The target is the bacterial molybdopterin synthase sulfur carrier subunit.

Target sequence: MRIHIKYLVNIRELTGKKQEYVDFPNSSTLKDFADWLQEQYALVLPSRSIMTLLNGKNWNCYPEKIATKVQDGDEIVLFPPISGG

Starting antibody Fv, numbered sequentially along each chain: VH: DVQLQESGPSLVKPSQTLSLTCSVTGDSVTSRPWSWIRKFPGNRLEYMGYVLQSGVTRYNPSLKSRISITRDTSKNQYYLDLNSVTTEDTATYYCANLAGDYWGQGTLVTVSA VL: DIVLTQSPATLSVTPGNSVSLSCRASQSVDDYLHWYQQKSHESPRLLIKYASRLMSGIPSRFRGRGRGTRFRLSINSVETEDFGMYFCQQRYEDPYTFGGGTKLEIK

Predicted structure:
Amino acid sequence: MRIHIKYLVNIRELTGKKQEYVDFPNSSTLKDFADWLQEQYALVLPSRSIMTLLNGKNWNCYPEKIATKVQDGDEIVLFPPISGG
Amino acid sequence: DVQLQESGPSLVKPSQTLSLTCSVTGDSVTSRPWSWIRKFPGNRLEYMGYVLQSGVTRYNPSLKSRISITRDTSKNQYYLDLNSVTTEDTATYYCANLAGDYWGQGTLVTVSA
Amino acid sequence: DIVLTQSPATLSVTPGNSVSLSCRASQSVDDYLHWYQQKSHESPRLLIKYASRLMSGIPSRFRGRGRGTRFRLSINSVETEDFGMYFCQQRYEDPYTFGGGTKLEIK
């Protein structure tokens, strides 16, 4: 299955990319994505410096949290936390 | 299919720079993070540092800016330079990808007068 | 630096028996803890990644578990080919670190 990943703001500097499409095995989870991310860019999730959205929702809003399965066509967005003030 | 091969001198004198080459085949030196790791006498392993796809490097602070990791994309190689070596730098040096599923065979470097 | 403490330093076992190796981290590494085997005159071989994920080609008698600060590597029915050094490694926080190793030797 193919996942679309977007890197915003300073995350682009860490990855060297604005976005990419990545193939994951069927039945992959957000944990598999986090492990892949560490292997590719030495980024560790969860992190206080990186917000992670799955299809527009923070991953921690899903019942299964990091064990949430990802599906073909899913979008993951990584960006720094937005300060309230 | 990914293979890593270390090359370089087996003997270096104290105060000199230790320079090693890792030749990568089956993958691009810019496609994933690549590392240098060493094993001291007595079976202690030390993660020396790595270079990311972007070219950003991360070094073990224990090496105190003596270390440099660089790449040459045209030769598909990456390099270790370790400055001002002492006998305490005697070790077997390995190149590996960051994830640790591909390793070179290792090269023993002895630092001796 | 995150210190990984492996115990015991040496483990003597008769082939056919089962063993368990310990790795304790000085602070949480979540599940970013990996296990390597190194036999004499060989490069390290990744056995288990992310605490419990067995690498392809590694026999099912190897099993890893743990999260946070306490991790174990189990080998059911040790075979003669299993003797050698075992290292844990964390890749949670720079600098990445290894444990001091456990030597598995024939009793």
């Amino acid at each position: 299955m193919r996942i679309h990943i977007k890197y915003l703001v300073n995350i682009r500097e860490l990855t060297g990319k604005k976005q990419e499409y990545v193939d994951f095995p069927n039945s992959s989870t957000l944990k598999d994505f986090a492990d892949w991310l560490q292997e590719q860019y030495a980024l560790v999730l969860p992190s206080r410096s990186i917000m992670t959205l799955l299809n527009g929702k923070n991953w921690n809003c899903y019942p299964e949290k990091i064990a949430t399965k990802v599906q073909d066509g899913d979008e993951i967005v990584l960006f720094p936390p937005i300060s309230g003030g | 299919d990914v293979q890593l091969q270390e090359s370089g001198p087996s003997l270096v004198k104290p105060s000199q720079t230790l320079s090693l080459t890792c030749s990568v085949t089956g993958d691009s030196v810019t496609s994933r993070p690549w590392s240098w790791i060493r094993k001291f006498p007595g079976n202690r392993l030390e993660y020396m540092g790595y270079v990311l796809q972007s070219g950003v490097t991360r070094y073990n602070p224990s090496l105190k800016s003596r270390i440099s990791i660089t790449r040459d994309t045209s030769k598909n190689q990456y390099y270790l330079d370790l400055n001002s070596v002492t006998t305490e730098d005697t070790a077997t040096y390995y190149c590996a990808n960051l994830a640790g599923d591909y390793w070179g065979q290792g090269t023993l470097v002895t630092v001796s007068a | 630096d995150i210190v990984l403490t492996q115990s015991p330093a040496t483990l003597s076992v008769t082939p056919g028996n089962s063993v368990s190796l310990s790795c304790r981290a000085s602070q949480s590494v979540d599940d970013y803890l990996h296990w390597y085997q190194q036999k004499s005159h060989e490069s390290p071989r990744l056995l288990i990644k992310y605490a419990s994920r067995l690498m392809s080609g590694i026999p099912s008698r190897f099993r890893g578990r743990g999260r946070g600060t306490r991790f174990r590597l189990s080998i059911n029915s040790v075979e003669t080919e299993d003797f050698g050094m075992y290292f844990c490694q964390q890749r949670y926080e720079d600098p990445y670190t290894f444990g001091g190793g456990t030597k598995l030797e024939i009793k």

The structures and binding effects described here are plausible computed predictions, and none has been measured.

## Candidate 1

Light-chain D30G removes a CDR-L1 carboxylate that makes no lasting target contact. The resulting binder is predicted to grip more firmly than the starting design and becomes the template. Glycine makes no contact either, and heavy-chain Q53 loses a hydrogen bond to target Q40, so the contacts do not explain the gain.

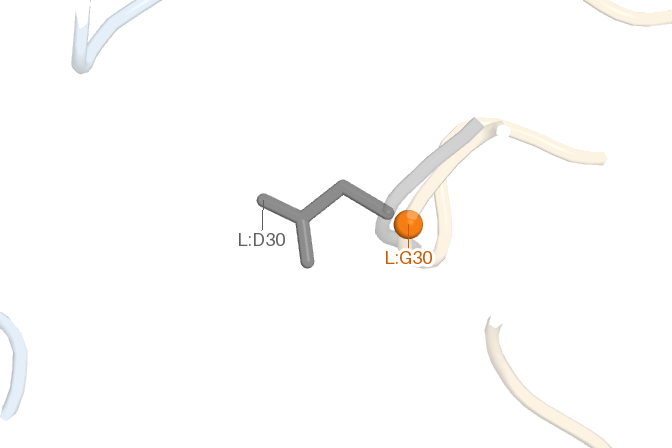
Light-chain D30G, with no target residue near enough to draw; close-ups show old side chains in gray, new ones in orange and target residues in blue. Only one of the repeated predictions is pictured each time, with dashes for its possible hydrogen bonds; the text follows the consensus of the predictions, so the two can differ.

## Candidate 2

Heavy-chain Y50D replaces a CDR-H2 ring resting against target A42. In the model, this appears to compromise binding severely, and no reliable placement emerges. A short, charged side chain is probably a poor cover for alanine's methyl group.

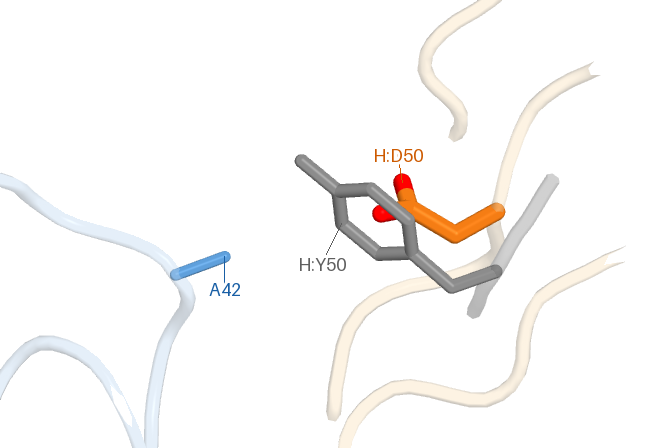
Heavy-chain Y50D beside target A42.

## Candidate 3

Heavy-chain L98Y enlarges a CDR-H3 leucine that only grazes target Q38, E39 and A42. With it, the binder is expected to fall far short of the template. The complex cannot be modelled confidently, perhaps because there is no room for a ring here.

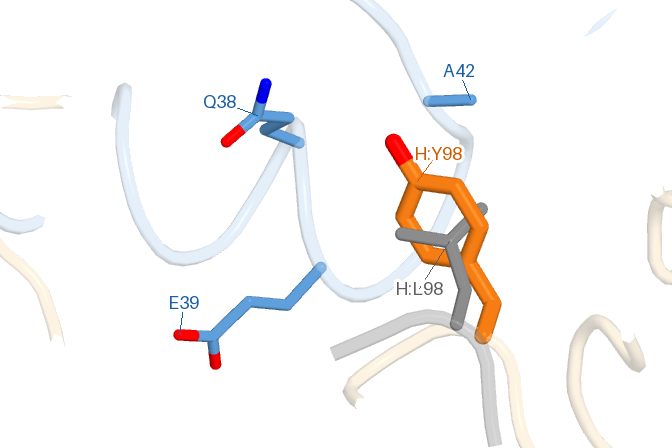
Heavy-chain L98Y with target Q38, E39 and A42.

## Candidate 4

Light-chain Y96L replaces a CDR-L3 tyrosine hydrogen-bonded to target Q38. The substitution greatly impairs predicted binding and leaves the docking uncertain. Leucine lacks both the hydroxyl and the ring, and either could matter.

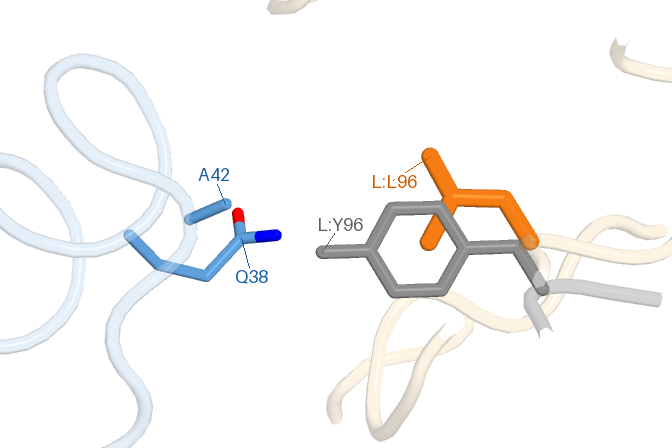
Light-chain Y96L with target Q38 and A42.

## Candidate 5

Light-chain Y32N swaps a CDR-L1 ring lying against target Q38 and V44 for a small amide. Predicted affinity moves upward, and this becomes the template.

Target Q38 now hydrogen-bonds to light-chain N32, Y50 and the R91 backbone, while the heavy-chain S31 backbone bonds to target Q40. The smaller residue probably lets Q38 settle among polar partners. Light-chain Y96 loses its bond to Q38, so that bond alone is unlikely to explain candidate 4.

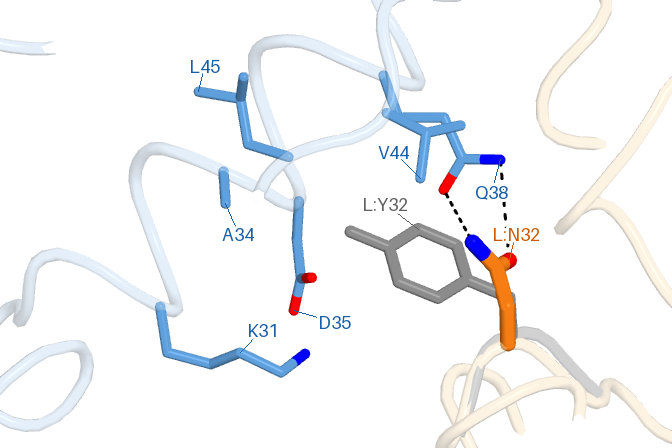
Light-chain Y32N with target K31, A34, D35, Q38, V44 and L45.

## Candidate 6

Light-chain D31S removes a CDR-L1 salt bridge to target K31. The modelled grip is about as firm as the template's, and the substitution is not kept. Serine only brushes K31, but the light-chain R91 side chain engages target Q38, possibly compensating.

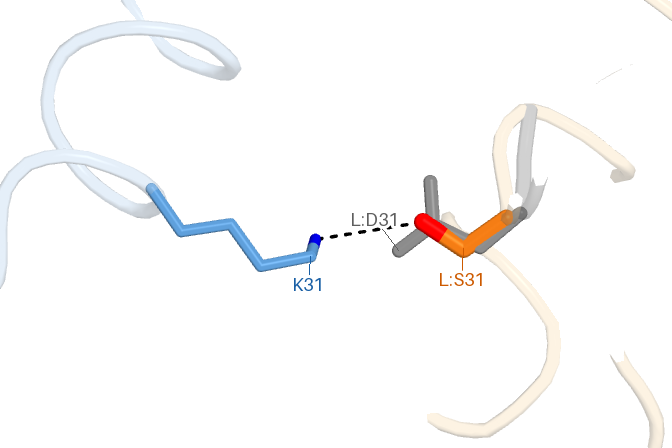
Light-chain D31S beside target K31.

## Candidate 7

Heavy-chain L52V shortens a CDR-H2 leucine nestled against target Y41. It appears neutral in the prediction, so the template stands. Valine hardly reaches target L14, Y41 and A42, and light-chain Y50 and Y92 lose hold of target E39 and V44, respectively. New contacts, heavy-chain P33 with Y41 and light-chain R91 with Q38, may balance this.

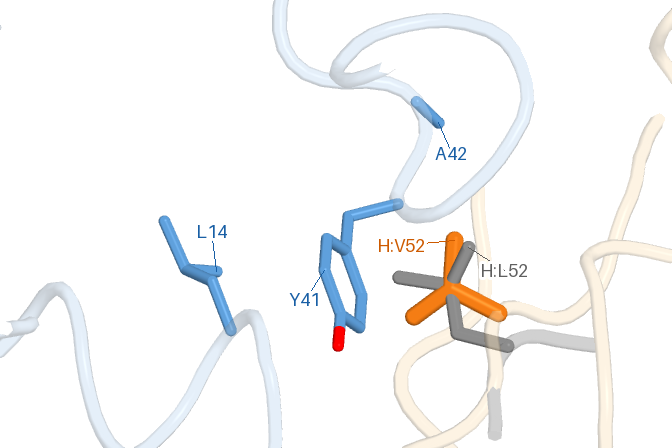
Heavy-chain L52V with target L14, Y41 and A42.

## Candidate 8

Heavy-chain S54H + light-chain Y50R changes both second CDRs. The serine hydrogen-bonds to the target backbone at E13 and L14. The tyrosine lies along target D35 and E39, bonding to Q38, E39 and the D35 backbone. The pair is expected to underperform the template badly.

Histidine keeps the E13 bond and leans on target T15 and G16. Arginine forms a salt bridge with D35 and bonds to the target L45 backbone, but abandons Q38 and E39. That trade may be costly, though neither substitution is isolated.

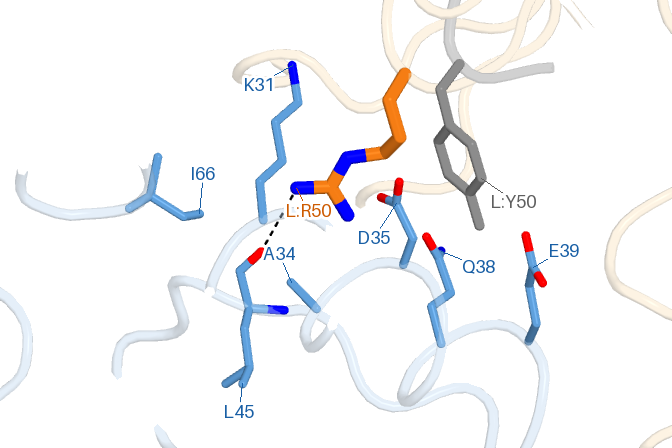
Light-chain Y50R with target residues including D35, Q38, E39 and L45.

## Candidate 9

Heavy-chain L52H puts a polar ring where leucine meets target Y41. This impairs computed binding and is dropped. Histidine keeps that contact and bonds to the target backbone at L14 and Y41, but heavy-chain S54 loses its backbone bonds and light-chain Y50 its bond to target E39. Unlike valine, histidine seems to displace its neighbor's hydrogen bonds.

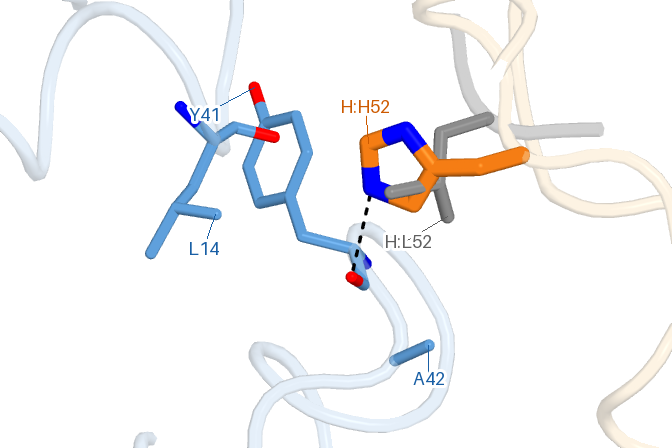
Heavy-chain L52H with target L14, Y41 and A42.

## Candidate 10

Heavy-chain A99L + light-chain Y50L replaces a CDR-H3 alanine touching target E39 and the tyrosine spanning target D35, Q38 and E39. Predicted affinity drops sharply. Heavy-chain L99 still touches E39, while light-chain L50 retains only a contact with D35. Leucine cannot hydrogen-bond to these polar side chains, a plausible cause, although crowding by L99 could also contribute.

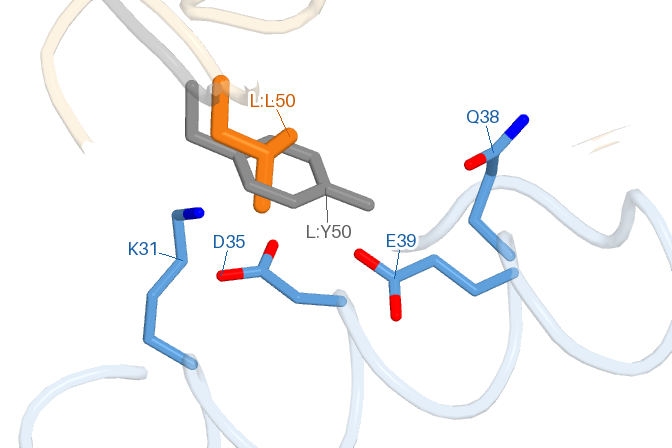
Light-chain Y50L with target K31, D35, Q38 and E39.

## Candidate 11

Heavy-chain Q53Y + R58F brings two rings into CDR-H2. Q53 bonds to the target Q40 backbone and lies against Q40 and Y41, while R58 merely skims target L14. This binder is predicted to grip less firmly than the template.

Tyrosine contacts target K17 and Y41, and phenylalanine finds no steady partner. Both Q53's bond and heavy-chain S31's bond to Q40 disappear, which may account for the decline.

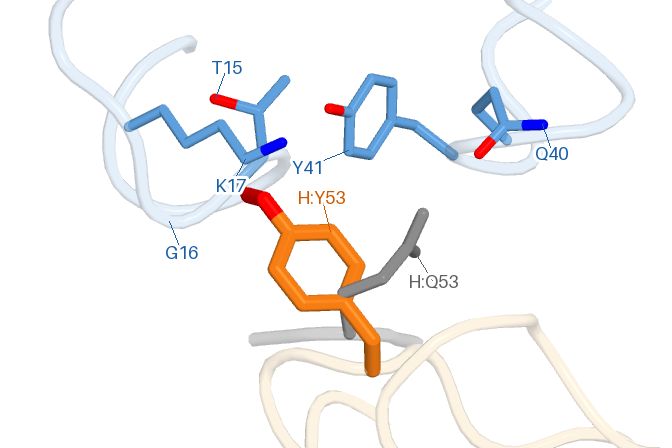
Heavy-chain Q53Y with target T15, G16, K17, Q40 and Y41.

## Candidate 12

Heavy-chain Y50F removes the hydroxyl from the ring against target A42. The computed effect appears neutral, and tyrosine stays. Phenylalanine still covers A42, heavy-chain R58 gains a bond to the A42 backbone, and heavy-chain S54 loses its bond to target L14. Set beside Y50D, this suggests that the ring is what matters.

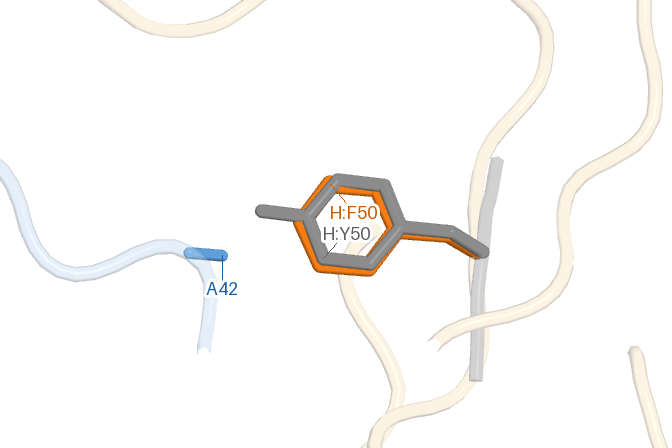
Heavy-chain Y50F beside target A42.

## Candidate 13

Heavy-chain S54T adds a methyl to the serine bonded to the target backbone at E13 and L14. The binder is expected to track the template closely, and serine is retained. Threonine sits only loosely along target E13 to G16, while light-chain R91 gains contact with target Q38. The serine's bonds seem dispensable, so their loss may not fully explain candidate 9.

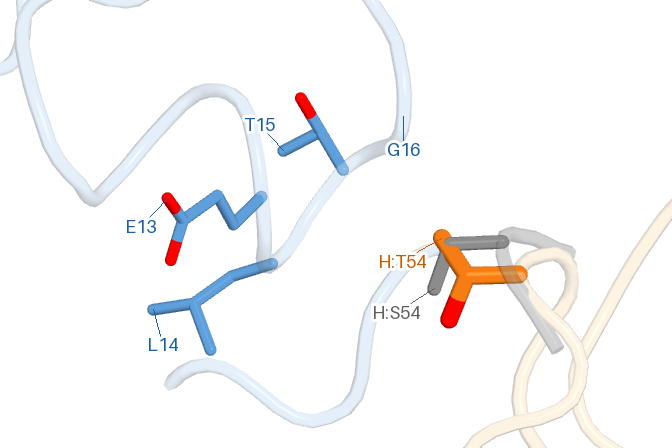
Heavy-chain S54T with target E13, L14, T15 and G16.

## Candidate 14

Heavy-chain Q53Y alone replaces the glutamine that engages target Q40 and Y41. It severely impairs predicted binding, with no trustworthy docking. Both candidates carrying this tyrosine lose ground, suggesting that the slimmer amide suits the Q40 backbone better. The contacts do not show why adding R58F softens the loss.

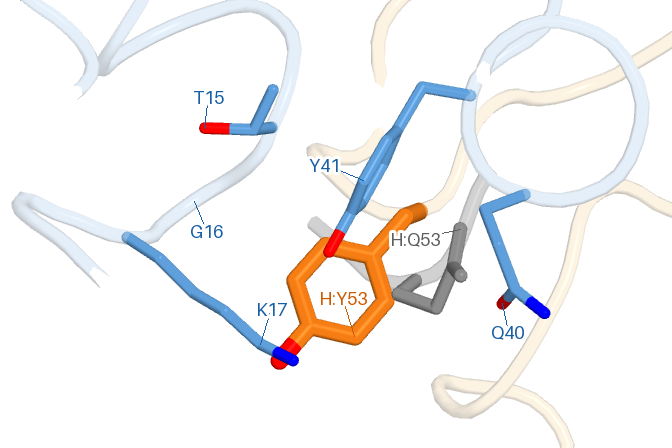
Heavy-chain Q53Y, as a single substitution, with target T15, G16, K17, Q40 and Y41.

## Candidate 15

Light-chain Y50H + R53K alters the CDR-L2 tyrosine spanning target D35, Q38 and E39, and an arginine that, in the template, only brushes target D32 and D35. Predicted affinity rises sharply, and this becomes the template.

Histidine lies against D35 and E39 and hydrogen-bonds to both, while lysine forms salt bridges with D32 and D35. Target Q38 exchanges light-chain N32 and Y50 for Y96 and the R91 side chain. A compact polar ring beside a flexible cation probably complements this acidic helix face, but the credit belongs to the pair.

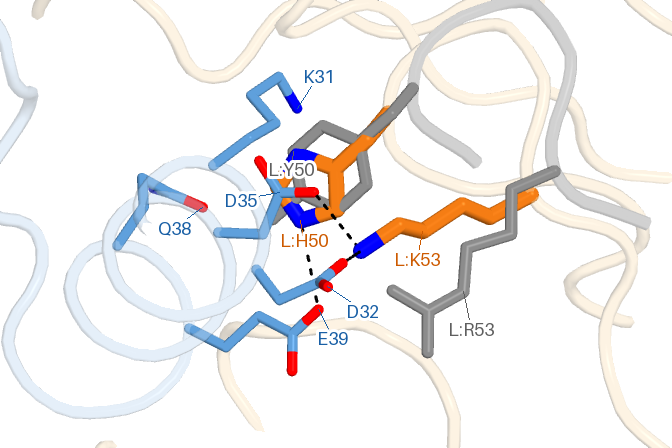
Light-chain Y50H + R53K with target K31, D32, D35, Q38 and E39.

## Candidate 16

Light-chain N32M lengthens an asparagine that now only grazes target Q38 and V44. The modelled grip is weaker than the template's, so asparagine stays. Methionine presses against Q38, as the original tyrosine did, suggesting that this spot prefers a small polar residue to a larger, greasier one.

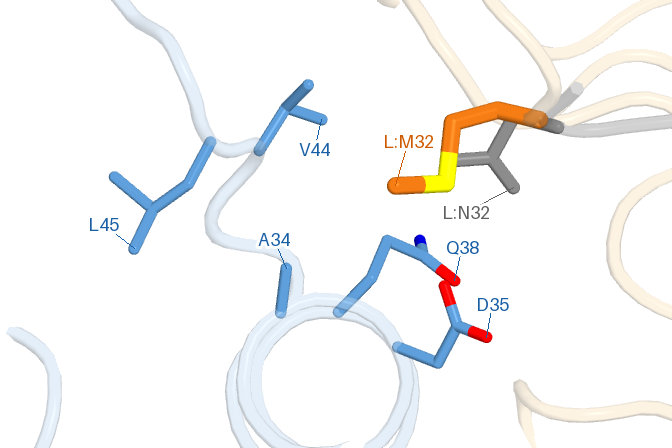
Light-chain N32M with target A34, D35, Q38, V44 and L45.

## What this target wants

The best design is candidate 15, carrying light-chain D30G + Y32N + Y50H + R53K. It is predicted to bind far better than the starting design, with a confidently modelled interface.

Final sequence: VH: DVQLQESGPSLVKPSQTLSLTCSVTGDSVTSRPWSWIRKFPGNRLEYMGYVLQSGVTRYNPSLKSRISITRDTSKNQYYLDLNSVTTEDTATYYCANLAGDYWGQGTLVTVSA VL: DIVLTQSPATLSVTPGNSVSLSCRASQSVGDNLHWYQQKSHESPRLLIKHASKLMSGIPSRFRGRGRGTRFRLSINSVETEDFGMYFCQQRYEDPYTFGGGTKLEIK

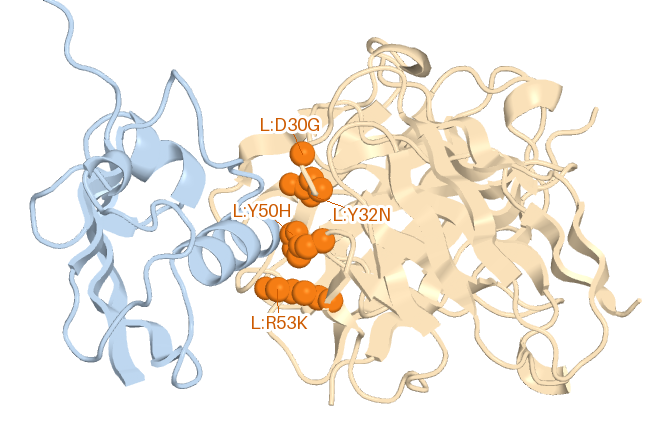
The final complex, with the target in pale blue, the binder in pale orange and side chains that differ from the start as orange spheres.

The predictions favor meeting the target's acidic helix face, D32, D35 and E39, with cations and hydrogen-bonding groups: light-chain K49, H50 and K53. Target Q38 is best served by light-chain R91 and Y96, with a small polar residue at light-chain 32. Glycine is preferred to aspartate at light-chain 30.

On the heavy chain, they favor an aromatic ring at 50 against target A42, a modest aliphatic residue at 52 near Y41, and glutamine at 53 for the Q40 backbone. Light-chain 31 and heavy-chain 54 tolerate the small hydroxyl-bearing replacements tried.

They argue against aspartate at heavy-chain 50, histidine at 52 and tyrosine at 53 or 98, and against methionine at light-chain 32 or leucine at 96. Arginine and leucine at light-chain 50 also look unfavorable, though each is seen only in a pair.